The target is HsaB, the reductase subunit of a flavin-dependent monooxygenase from Alphaproteobacteria: MTEKQFTPTPDQSTAFREALGCFGTGVTVITTNTDQGPRAITVNSFASVSLDPPLVLWCLAKDSNRFDDFNTSRHYSIHVMGQDQQEQALRFARDGKDFSHAEWAHDPARRPQLSGCLARFDCQVHAQHDAGDHLIIVGEVQKVMYRTGKGLIFKRGQFGGFADLI

The starting design is an 86-residue minibinder: SSLLEELLGEALDLADELDPEERREFLNLFVRYLYPYIPGDFDFGNGDEEELSEEERRERRREMREAFRDFLREFREYRREYRRRQ

Backbone model:
């Protein structure tokens, strides 16, 4: 095996993305309500931050056509997608306004909550931080739901599932 | 809408005609082939207004269309084998 070594300049963006892809992630769909209706965005930048207070984060691209929907939201839900929800994750990735393929309802804070996900974190915005071409959105978790089951995994450009070490 | 958004829309329309196992493989192949063009936040609608020149944007779009054709070719081969086993 041959190692690759490089400076992550703009002309090396493909190699940089490949290196980032070595880190397997879950896949999340994040939802919020707007005056124009519910909105969703599919991301894999979710991370834990703190247990006390209970904080999580995700990253919102500044050039996203959904930037204003989420940048101005105070309440949102983060859904960890189950292994069988690949299509739903992709449909929201394509069109964040189309909830016709999902079973969902508002919570009391009007967050759109999707059914069937592996976990859900109902958040209020705690802080936002400028981070280059993204905004880091830190949320304080107000309510959690989760179930048993396998999560949807994304690594090196492939959807998959978790497999135990033998 | 961006080219990546259009291609994903086409892929999702085709996936509606497939059985669940075929659909899963089809969508996974789409992502594998188009991975270099998928933004980190999976927002397919914003893809090509980055720092690229107009010439670089045209080349990227041509490469993306070629990747999409390769994806379809590989899926057709998978589907022939899958159906042969049915």
């Amino acid at each position: 095996m041959t190692e690759k070594q490089f400076t992550p300049t703009p002309d090396q963006s493909t190699a940089f993305r490949e290196a980032l892809g070595c880190f397997g992630t879950g896949v999340t769909v994040i939802t919020t309500n707007t005056d124009q209706g519910p909105r969703a965005i599919t991301v894999n930048s979710f991370a834990s931050v703190s247990l006390d207070p209970p904080l999580v984060l995700w990253c919102l691209a500044k050039d996203s056509n959904r930037f204003d929907d989420f940048n101005t939201s105070r309440h949102y839900s983060i859904h960890v997608m189950g292994q069988d929800q690949q299509e739903q994750a992709l449909r929201f990735a394509r069109d964040g306004k189309d909830f016709s393929h999902a079973e969902w309802a508002h919570d009391p804070a009007r967050r759109p909550q999707l059914s069937g996900c592996l976990a859900r974190f109902d958040c209020q915005v705690h802080a936002q931080h400028d981070a280059g071409d993204h905004l880091i959105i830190v949320g304080e978790v107000q309510k959690v739901m989760y179930r048993t089951g396998k999560g949807l995994i994304f690594k090196r450009g492939q959807f998959g599932g978790f497999a135990d070490l033998i | 809408s961006s080219l990546l958004e259009e291609l994903l829309g086409e892929a999702l329309d085709l996936a509606d005609e497939l059985d669940p196992e075929e659909r899963r493989e089809f969508l996974n192949l789409f992502v594998r082939y188009l991975y270099p063009y998928i933004p980190g936040d999976f927002d397919f609608g914003n893809g090509d207004e980055e720092e690229l020149s107009e010439e670089e944007r045209r080349e990227r779009r041509r490469e993306m269309r070629e990747a999409f054709r390769d994806f379809l070719r590989e899926f057709r081969e998978y589907r022939r084998e899958y159906r042969r086993r049915q």

The binder's first two helices meet a helical stretch of the target carrying E87, L90, R91 and R94, and helix 2 also lies along target F154 to F159. The binder loop that follows reaches target T42 to N44 and A61 to R66. None of these binders has been made or assayed, so all structures and outcomes are predictions. Each mutant is built from and compared with the current lead, initially the starting design.

Q: What does Y35E do in binder helix 2?

A: Computed binding goes down. The tyrosine hydrogen-bonds to the backbone of target R17 and rests against F154, R156 and G157. Glutamate keeps only the G157 contact, probably because it lacks the ring's reach and broad surface.

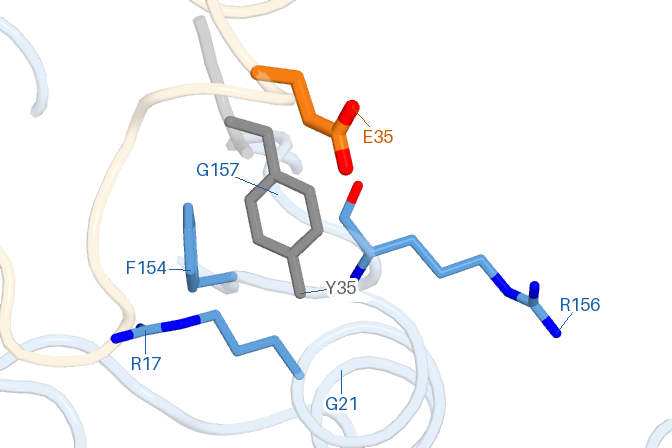
Y35E beside target R17, F154, R156 and G157, with the old side chain gray, the new one orange and target residues blue. Dashes in these pictures mark polar contacts in a single prediction; only those that persist from model to model count as bonds in the text.

Q: How does L27S in helix 2 fare alongside F42T in the loop?

A: The pair is expected to reduce affinity sharply. Binder L27 ordinarily touches target E87 and L90, while F42 sits against T42, V43, N44 and F154. The mutant cannot be placed reliably. Both replacements are smaller and more polar, so either could cost nonpolar packing.

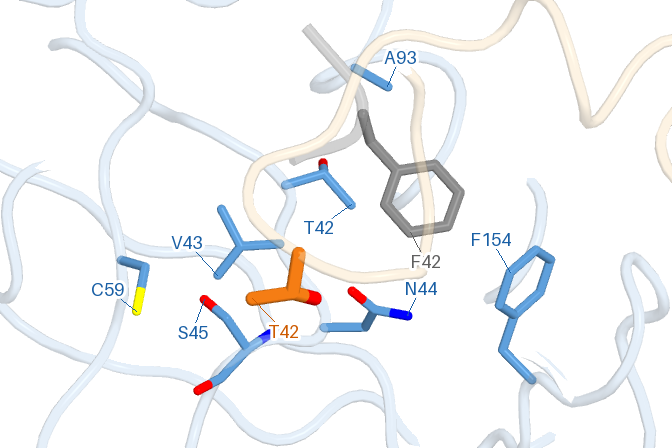
F42T, overlaid on the lead's pose, near target T42, V43, N44 and F154.

Q: What follows from R32L in helix 2?

A: It is expected to reduce affinity. Leucine retains both the backbone hydrogen bond to target G157 and the contact with Q158, so the contacts leave the loss unexplained.

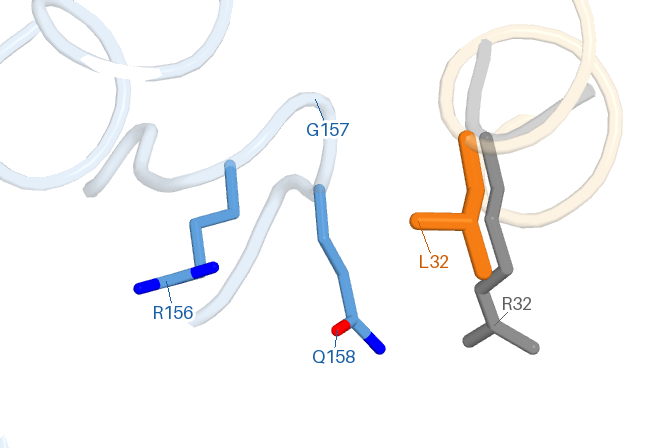
R32L beside target R156, G157 and Q158.

Q: What about D43Y in the loop?

A: Computed binding falls. Aspartate hydrogen-bonds to target S64 and the N65 backbone and forms a salt bridge with R66. Tyrosine still bonds to S64 and N65 and adds contact with I41, but loses the charge pairing, which may matter in this lead.

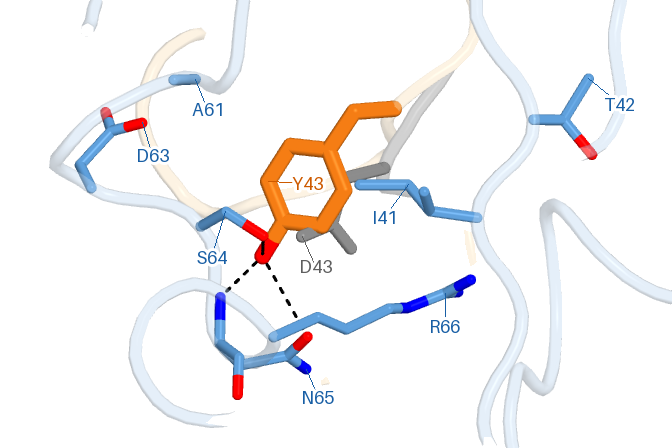
D43Y among target I41, S64, N65 and R66.

Q: What happens with L27K and N28L, neighbors in helix 2?

A: Computed binding drops steeply, and no dependable bound arrangement emerges. Lysine brings a charge to where leucine meets target L90 and E87. At binder position 28, leucine's side chain cannot supply asparagine's hydrogen bond to the target F159 backbone. Either edit could be responsible.

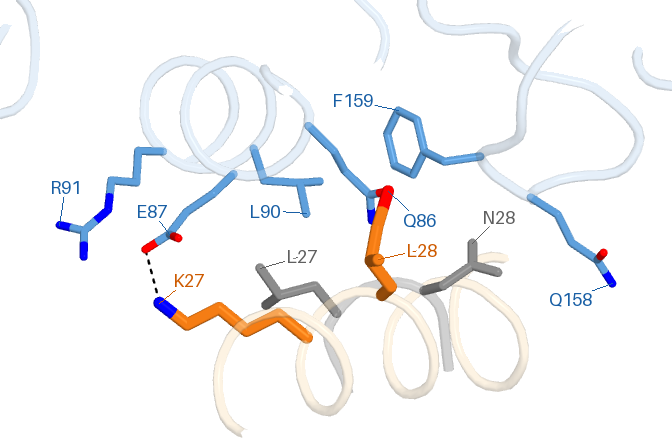
L27K and N28L near target E87, L90 and F159.

Q: How do L12V in helix 1 and F42L in the loop fare together?

A: They are expected to reduce affinity greatly. Both stay hydrophobic but shrink, which might loosen binder position 12 against target R91 and position 42 against the patch around V43. The mutant's placement is too uncertain to confirm either idea.

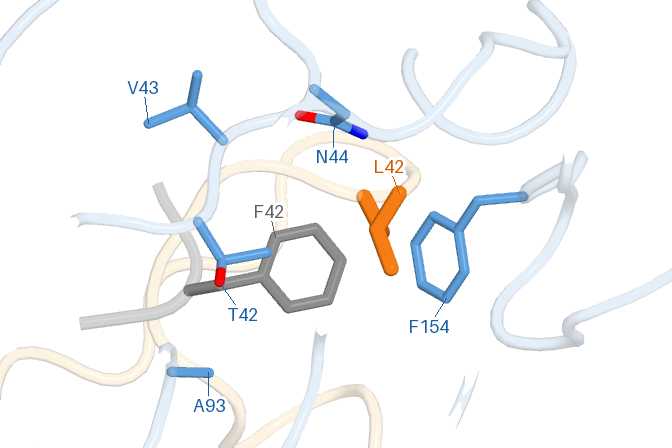
F42L, superposed on the lead's pose, near target T42, V43, N44 and F154.

Q: What does L12I do alone in helix 1?

A: Computed binding goes down. Isoleucine keeps leucine's contact with target R91 and adds R94, so lost contacts are no explanation. Branching next to the backbone generally suits a helix less well, a possible cost shared by valine.

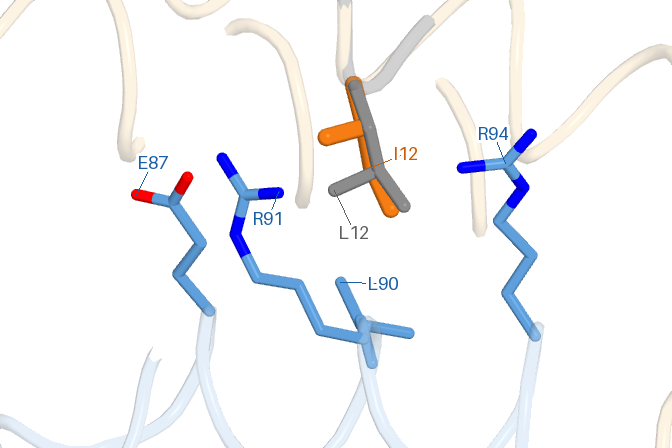
L12I beside target R91 and R94.

Q: What comes of R32N in helix 2 with F42Y in the loop?

A: This mutant is expected to reduce affinity. Binder N32 trades the backbone bond with target G157 for a hydrogen bond to Q158. Binder Y42 only grazes target T42 to N44, while binder F44 gains contact with target T42 and F154, and binder D43 loses its links to N65 and R66. The added hydroxyl may unsettle the loop, though its effect is not isolated.

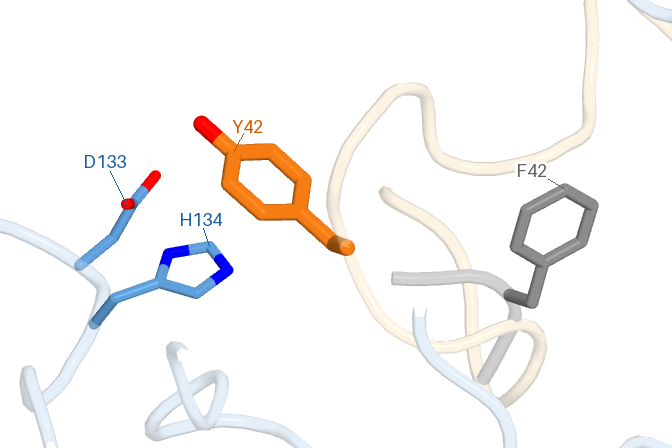
F42Y near target D133 and H134, with the old binder overlaid on the new pose.

Q: What if D16Y in helix 1 accompanies D43Y in the loop?

A: Computed binding falls a long way, leaving no trustworthy pose. Neutral tyrosines cannot reproduce the aspartates' salt bridges to target R91 and R66, respectively. The result is worse than for D43Y alone, suggesting that binder D16 is useful despite the like charge of nearby target E87.

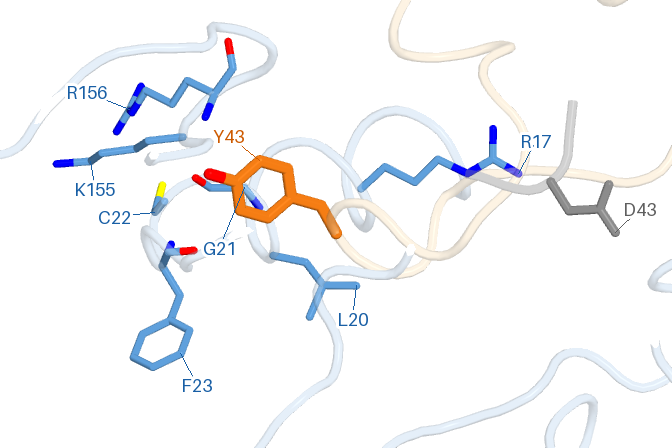
D43Y, with the mutant laid onto the lead's pose, near target R17, L20, F23 and R156.

Q: What is the effect of E51N in the loop with R60G in helix 3?

A: Computed binding stays about level. Neither position contacts the target consistently, before or after, which probably explains the tolerance. The edits are not kept.

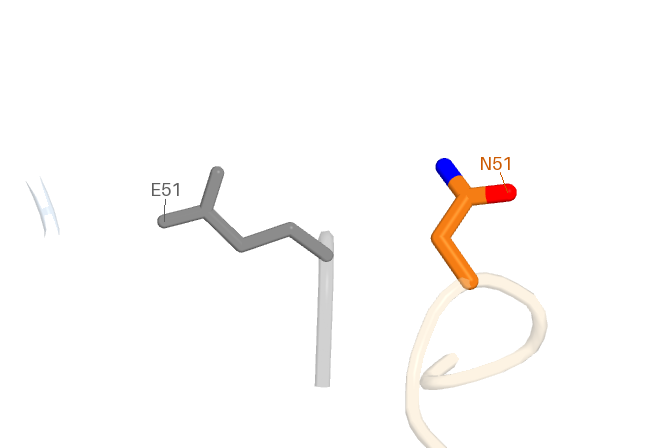
E51N, with the old binder overlaid on the new pose and no target residue close enough to draw.

Q: How does helix 1 respond to G9W and L12Y?

A: A large reduction in affinity is expected. In the current lead, binder G9 just brushes target R94 and L12 leans on R91. Two bulky rings may crowd this face, but the mutant has no reliable pose in which to check.

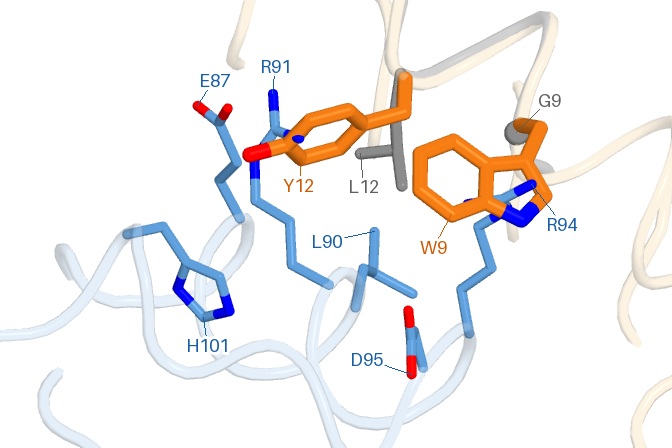
G9W and L12Y, superposed on the lead's pose, near target L90, R91 and R94.

Q: What does N28S change in helix 2?

A: Predicted affinity is essentially unchanged. Serine gives up asparagine's hydrogen bond and packing with target F159 and bonds to Q86 instead, while binder F42 picks up contact with F159. These exchanges may balance, and the starting design remains the current lead.

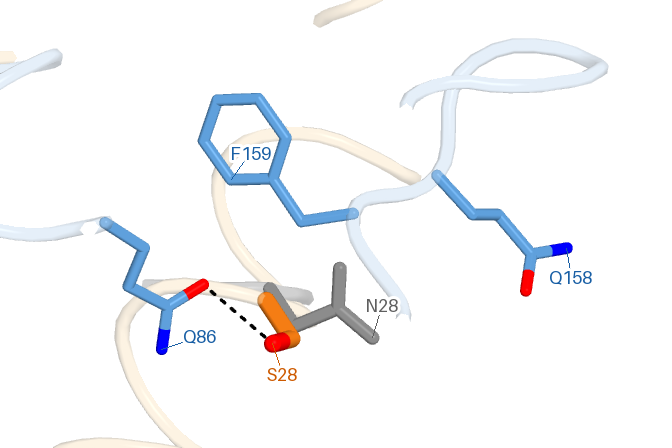
N28S beside target Q86, Q158 and F159.

Q: What about R23F in helix 2?

A: Computed binding goes down sharply. Arginine forms a salt bridge with target E87, which phenylalanine cannot do. The mutant finds no convincing placement, suggesting that this charge pair helps position the helix.

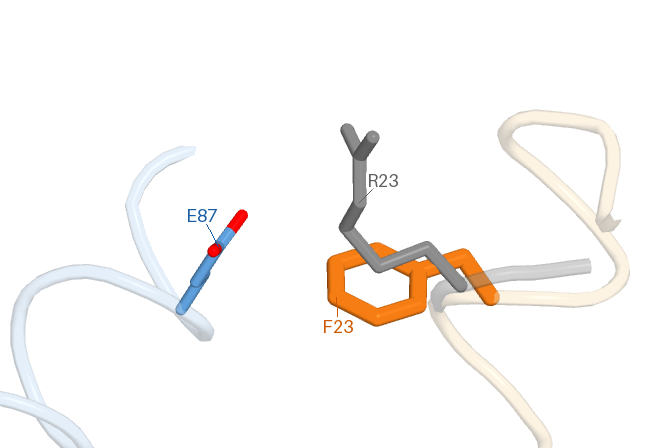
R23F beside target E87.

Q: What does G40F do in the loop?

A: It is expected to enhance affinity, and this mutant becomes the current lead. Glycine scarcely reaches target N44, whereas phenylalanine settles against L20 and H134, plausibly burying surface that glycine leaves uncovered. Elsewhere, binder E5 takes over from D43 in bonding to target N65 and R66, and binder L8 gains contact with L90.

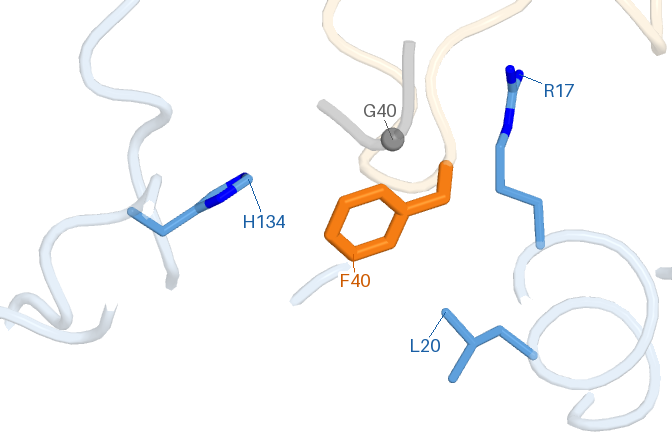
G40F beside target R17, L20 and H134.

Q: With F40 in place, how do E5Q in helix 1 and F42I in the loop fare?

A: Computed binding goes up, and both edits are carried forward. Binder Q5 loses the salt bridge to target R66 but keeps the N65 hydrogen bond, adds one to the A93 backbone and rests against R94. Binder I42 holds target T42, V43, N44 and F154 while exchanging F159 for V27. Isoleucine's shape may suit this patch, but neither edit can be credited alone.

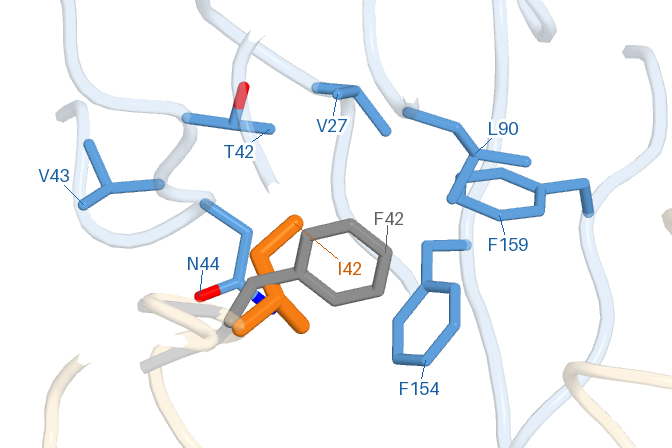
F42I among target V27, T42, V43, N44 and F154.

The best design carries E5Q, G40F and F42I, and its computed binding is far above that of the start: SSLLQELLGEALDLADELDPEERREFLNLFVRYLYPYIPFDIDFGNGDEEELSEEERRERRREMREAFRDFLREFREYRREYRRRQ

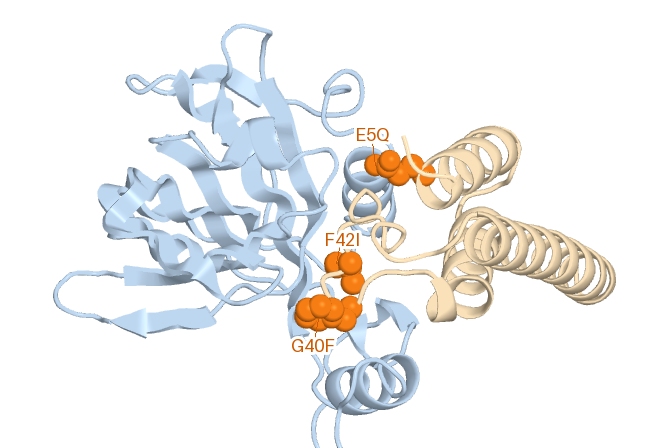
The final complex, with the target pale blue, the binder pale orange and side chains that differ from the start as orange spheres.

For this target, the predictions favor a binder loop with an aromatic ring at position 40, against target L20 and H134, and a hydrophobic side chain at 42, against V27, V43 and F154. Isoleucine serves there when paired with glutamine at position 5. Threonine, leucine and tyrosine at 42 appear only in losing double mutants, so their individual costs are unknown.

On the binder's helices, the predictions favor keeping leucine at 12, arginine at 32, tyrosine at 35 and the charge pairing of R23 with target E87. Less direct evidence supports binder D16 opposite target R91 and binder L27 against target L90. Position 28 accepts either asparagine or serine, both small and polar. The changes to avoid are removing those helical salt bridges, placing large rings at both 9 and 12, and swapping the packing side chains at 35, and probably 27, for charged or small polar ones.